Side-chain changes in a minibinder against a DUF3284 protein

Our target was a DUF3284 domain-containing protein from Clostridium gasigenes: MSKFKETKSFDYPIEDVFKGFIKITKREFPKFNEKNPIGIKHSRVVKDNGNRKLKMLMEITKFEKNKVYEITSKINNDRYISRYTFNKVNEEKTTVMLEEEQHVKDFMSKIVVIIQSFLGTNKIKKKITRMSTGVTEEIELMKSKMEKNAKKY

We started from this 77-residue minibinder: SSEEEIEELEEMASILTSLRNTFVYSFGFDADEVTPENVARELGPKVAGFPIARRQLELLLKGLQELIEAEEALDAA

The site combined a largely hydrophobic target helix, including M108, V112, I115, F118 and L119, with strands and loops bearing K47, R52, L54, I75 and Y80. The binder's first helix reached both regions, while its other two helices and a loop met the target helix. All structures and binding effects here came from computation, with nothing measured in the laboratory.

We began with T22A, in the binder's first helix. The threonine hydrogen-bonded to target Y80 and S109 and rested against S109 and V112. Once alanine was introduced, the design became a tighter binder in the prediction. A22 still touched S109 and V112, and binder N21 gained contact with target Y80, so a smaller side chain may have let the helix settle better. This mutant became the working design.

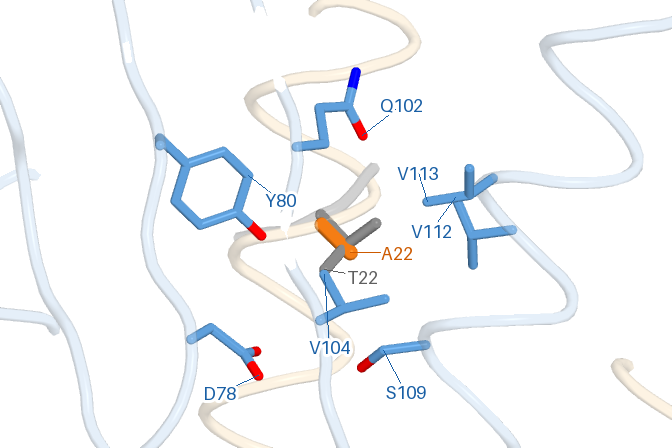
T22A near target Y80, S109 and V112, with the old side chain gray, the new one orange and target residues blue. Throughout, dashed lines are the polar contacts of just the one model drawn; the discussion ignores those that don't recur across predictions.

S26A, a turn further along, replaced a serine that hydrogen-bonded to target Q102 and Q116. The computed effect on binding was about neutral. Alanine lay against Q116 without those bonds, suggesting that they added little over bonds to water. The working design kept S26.

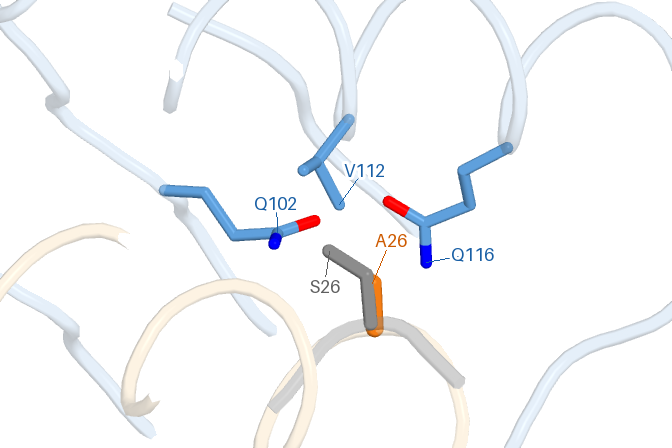
S26A beside target Q102 and Q116.

N21A removed an asparagine that touched target I75 and hydrogen-bonded to Y80. This mutant was predicted to associate with the target more readily than the working design. Alanine nestled against target M56 and I75, and binder Y25 gained a hydrogen bond to target S73. A small nonpolar group probably suited this greasy patch better than an amide, and the change was carried forward.

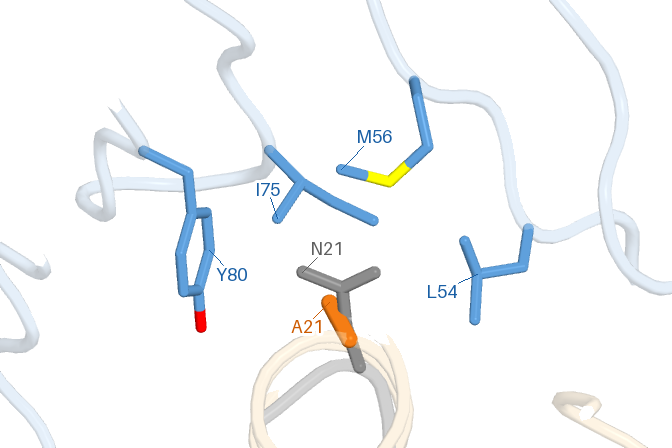
N21A among target M56, I75 and Y80.

Y25D replaced that binder tyrosine, which lay against target M56, S73 and Y80. Predicted binding was greatly weakened relative to the working design, and no reliable bound arrangement emerged. Trading a broad ring for a short, charged group presumably cost important packing, so Y25 stayed.

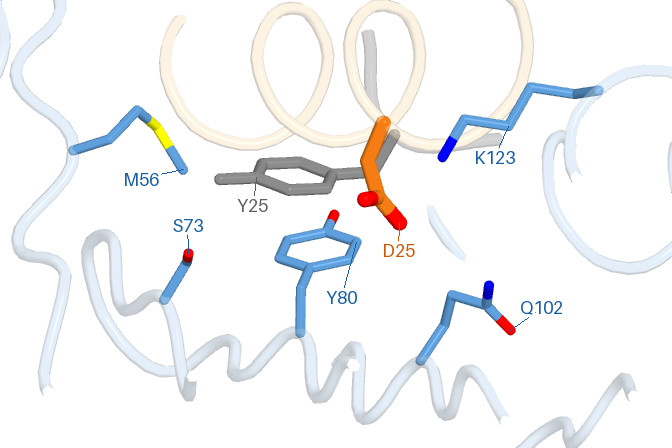
Y25D laid onto the earlier design's pose, near target M56, S73 and Y80.

F50A took us to the loop before the binder's third helix, where phenylalanine leaned on target F118 and L119. Modelled binding after this change was much weaker, and the binder could not be placed with confidence. A methyl group likely could not cover that hydrophobic surface. The change was dropped.

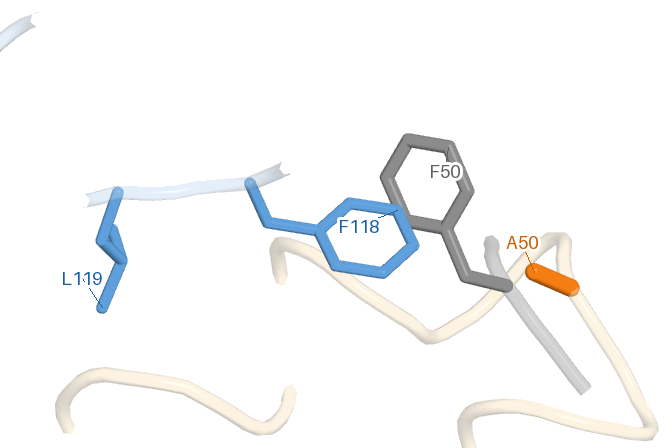
F50A beside target F118 and L119.

Back in the first helix, T17W replaced a threonine touching target L54 and I75. With tryptophan in place, the design became a weaker predicted binder. The ring reached target V46, K47 and L54, but binder R20 lost contact with K47, and binder Y25 lost its packing against target S73. The bulk may have disturbed its neighbours, and it was not kept.

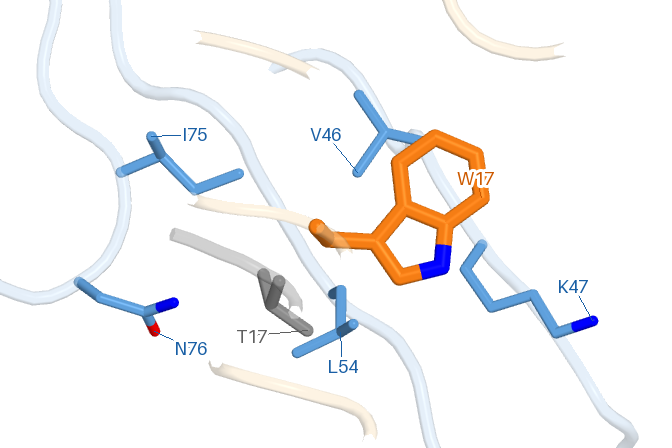
T17W near target V46, K47 and L54.

L60M, in the third helix, changed a leucine seated against target M108, I111 and V112. The modelled effect was roughly neutral. Methionine retained M108 and I111 but not V112, apparently an adequate hydrophobic substitute. The working design kept leucine.

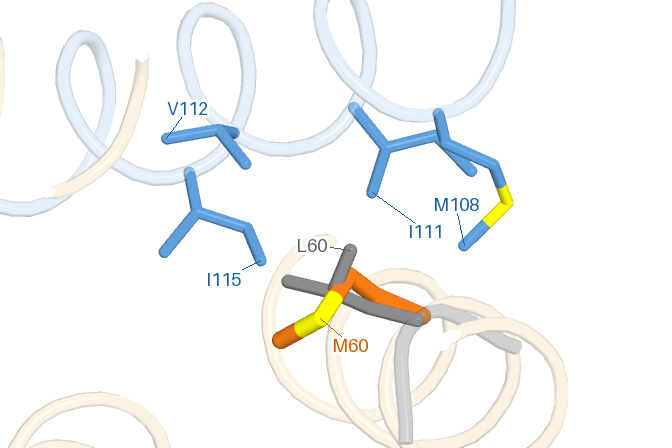
L60M among target M108, I111 and V112.

Further along that helix, E71Y replaced a glutamate that only grazed target N49 and R52. The mutant was expected to associate less readily than the working design. Tyrosine lay against R52, while binder R20 lost its packing on target K47. Removing a negative charge near this basic region may have been the cost, and E71 stayed.

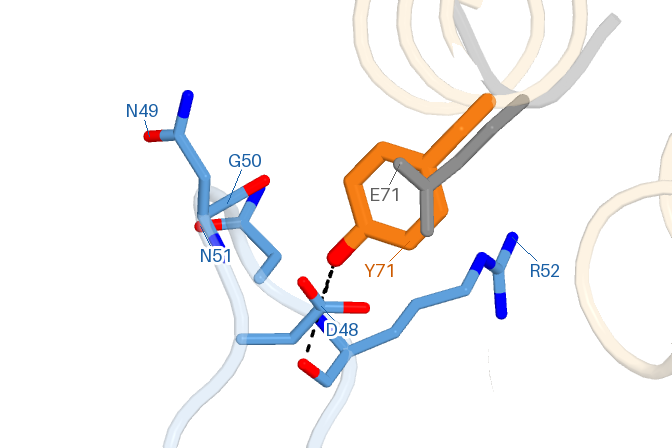
E71Y near target N49 and R52.

L19F changed a first-helix leucine that rested on target M108. Computed binding was sharply weakened relative to the working design. There was no trustworthy model of the complex to inspect, but the rigid ring may have been too large for the space. Leucine was retained.

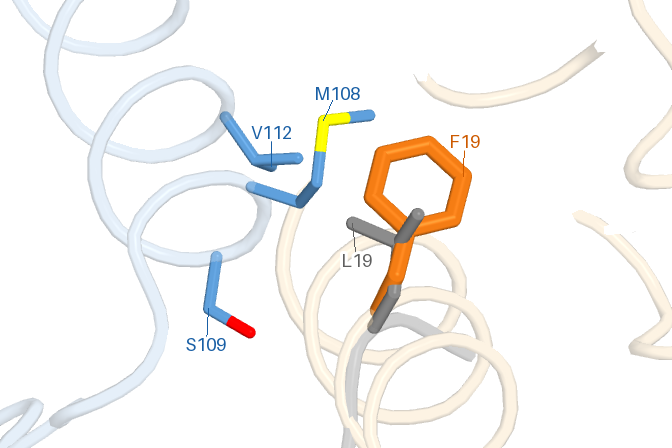
L19F near target M108, S109 and V112.

A22S revisited the binder alanine that touched target S109 and V112. Predicted binding afterwards was about the same. Serine kept those contacts and added a hydrogen bond to the S109 backbone. Since a hydroxyl was tolerated, the original threonine's drawback was probably its branched shape. Alanine remained.

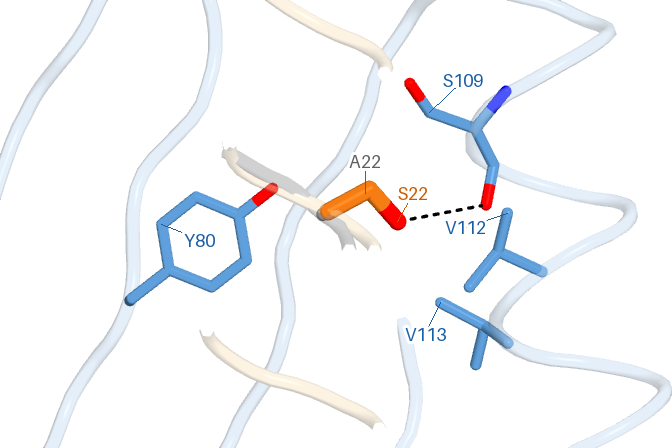
A22S near target Y80, S109 and V112.

L19D again replaced the leucine against target M108. Once aspartate was introduced, the design became a far weaker binder in the prediction, with no dependable placement on the target. Burying a charge beside methionine would likely be costly. Together with the phenylalanine result, this suggested that both shape and hydrophobicity mattered, and L19 stayed.

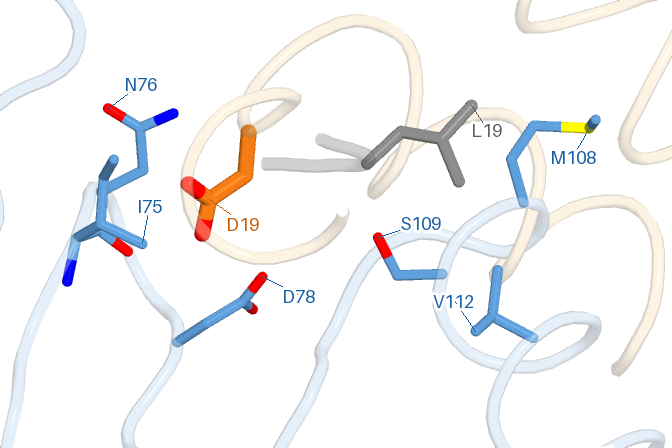
L19D laid onto the earlier design's pose, near target D78, M108 and V112.

G63L put a side chain on a third-helix glycine that scarcely reached target M108. The computed effect was strongly unfavorable. Leucine now pressed on M108, but binder L60 lost that contact, and binder I15 shifted from target D106 to M108. Glycine may have left room that the surrounding packing needed, and it was kept.

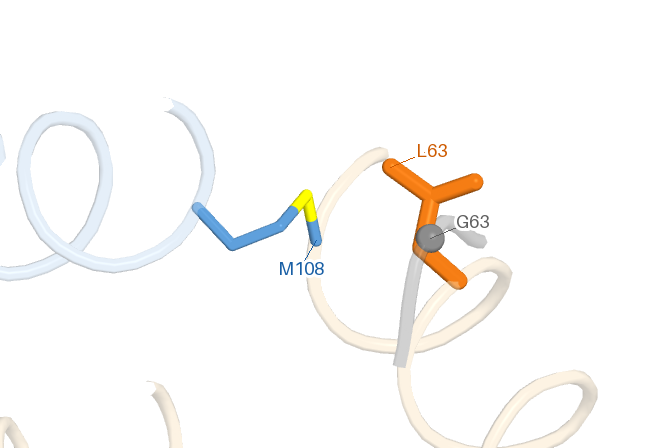
G63L beside target M108.

F50I returned to the binder's loop phenylalanine against target F118 and L119. This mutant was predicted to associate far less readily than the working design, and its position on the target was uncertain. Hydrophobicity alone seemed insufficient, perhaps because branched isoleucine lacked the ring's reach and flat face. It was set aside.

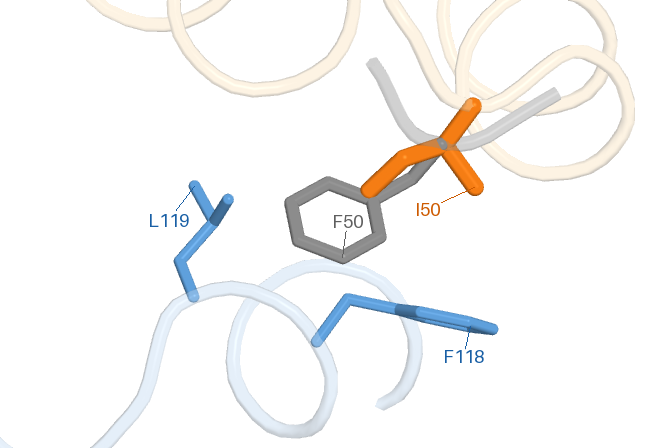
F50I laid onto the earlier design's pose, beside target F118 and L119.

F50N offered an amide to the same target pair, F118 and L119. Modelled binding was greatly weakened relative to the working design. Asparagine only brushed F118, and new hydrogen bonds from binder S18 to target D78 and D106 did not compensate. Every replacement here pointed to a need for the aromatic ring, which stayed.

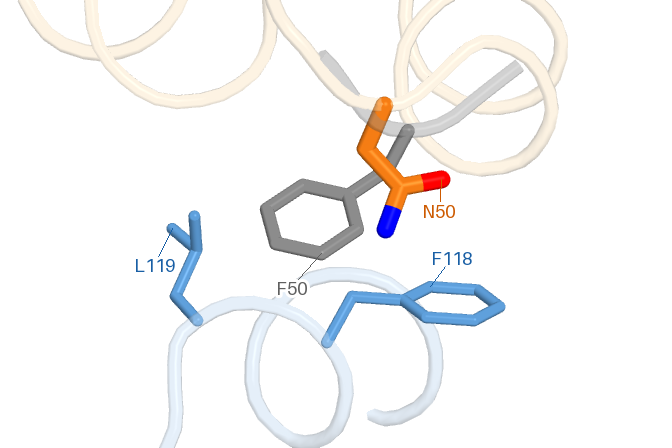
F50N beside target F118 and L119.

T17D changed the binder threonine next to target L54 and I75. Predicted binding after this change was stronger. Aspartate kept the L54 contact and formed a salt bridge with target R52, which gave up its bridge to binder D75. Although binder R20 now lay near the like-charged R52, a compact acid apparently suited this basic edge better than threonine or bulky tryptophan. The change joined the working design.

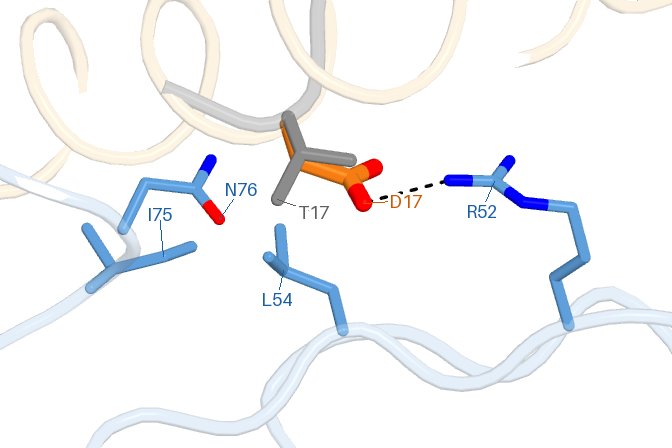
T17D near target R52, L54 and I75.

A21F enlarged the binder alanine lying against target M56 and I75. With phenylalanine there, the design became a weaker binder in the model. The ring additionally reached target S73 and Y80, but binder Y25 left target M56 and S73 for I81, S82 and E100. It probably competed with the tyrosine for space, and A21 was retained.

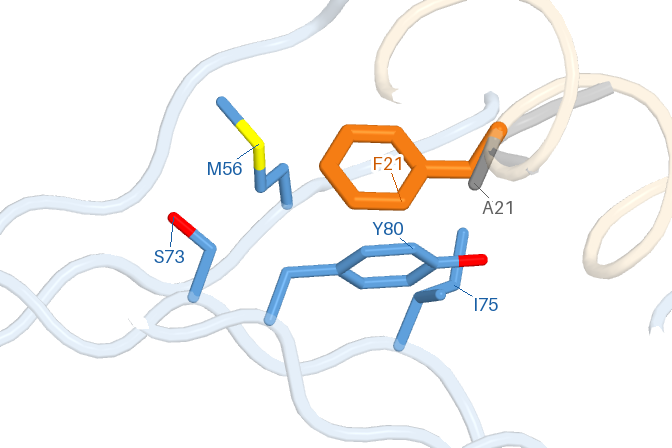
A21F among target M56, S73, I75 and Y80.

I15Q replaced a first-helix isoleucine resting against target D106. The predicted effect was about neutral. Glutamine hardly reached D106, and binder S26, F50 and I52 each lost an interaction with the target helix. The contacts did not explain why this cost so little. Isoleucine stayed.

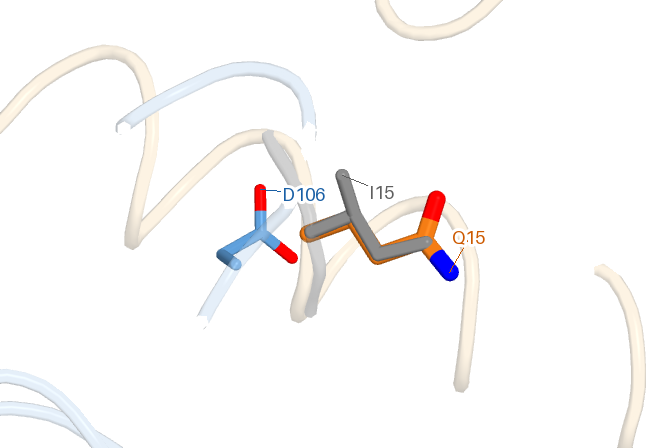
I15Q beside target D106.

F23I changed a first-helix phenylalanine touching target V112. The mutant was expected to associate about as readily as the working design. Isoleucine still met V112, though binder L60 shifted its contacts and binder F50 lost target L119. A smaller hydrophobic group seemed sufficient here, but the change was not adopted.

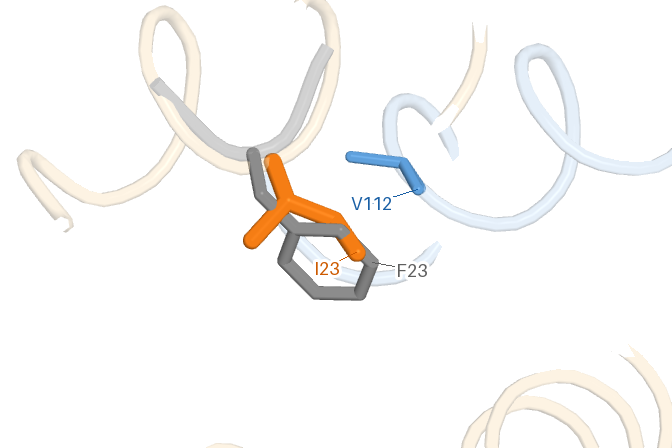
F23I beside target V112.

The best design overall combined T22A, N21A and T17D, and was predicted to bind far better than the start: SSEEEIEELEEMASILDSLRAAFVYSFGFDADEVTPENVARELGPKVAGFPIARRQLELLLKGLQELIEAEEALDAA

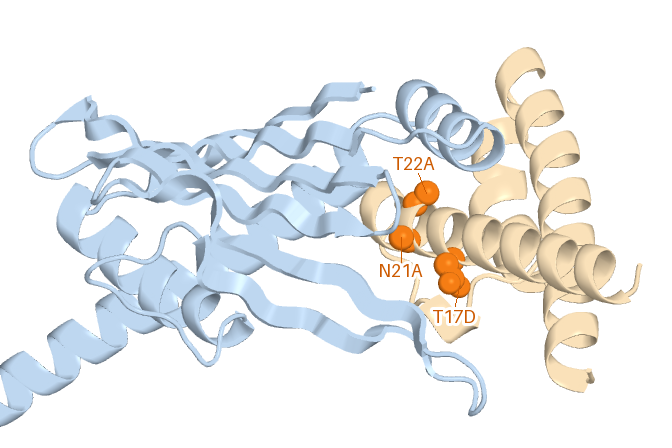
The final complex, with the target pale blue, the binder pale orange and the side chains changed by T17D, N21A and T22A as orange spheres.

So what did this target want from a binder? The predictions favored an interface carried by well-fitted leucine and aromatic side chains: binder L19 against target M108, binder Y25 against target M56, S73 and Y80, and binder F50 against target F118 and L119. Around these, they favored small binder residues, with alanine at 21, alanine or serine at 22 and glycine at 63, along with acids at 17 and 71 facing target R52. Binder positions 15, 23, 26 and 60 each tolerated the one substitute tried.

The predictions argued against shrinking the rings at binder positions 25 and 50, putting a charge or a ring at 19, and adding bulk at 17, 21 or 63. Extra contacts and hydrogen bonds did not reliably help. The favored design kept its hydrophobic anchors, gave them room to sit, and met the target's basic edge with negative charge.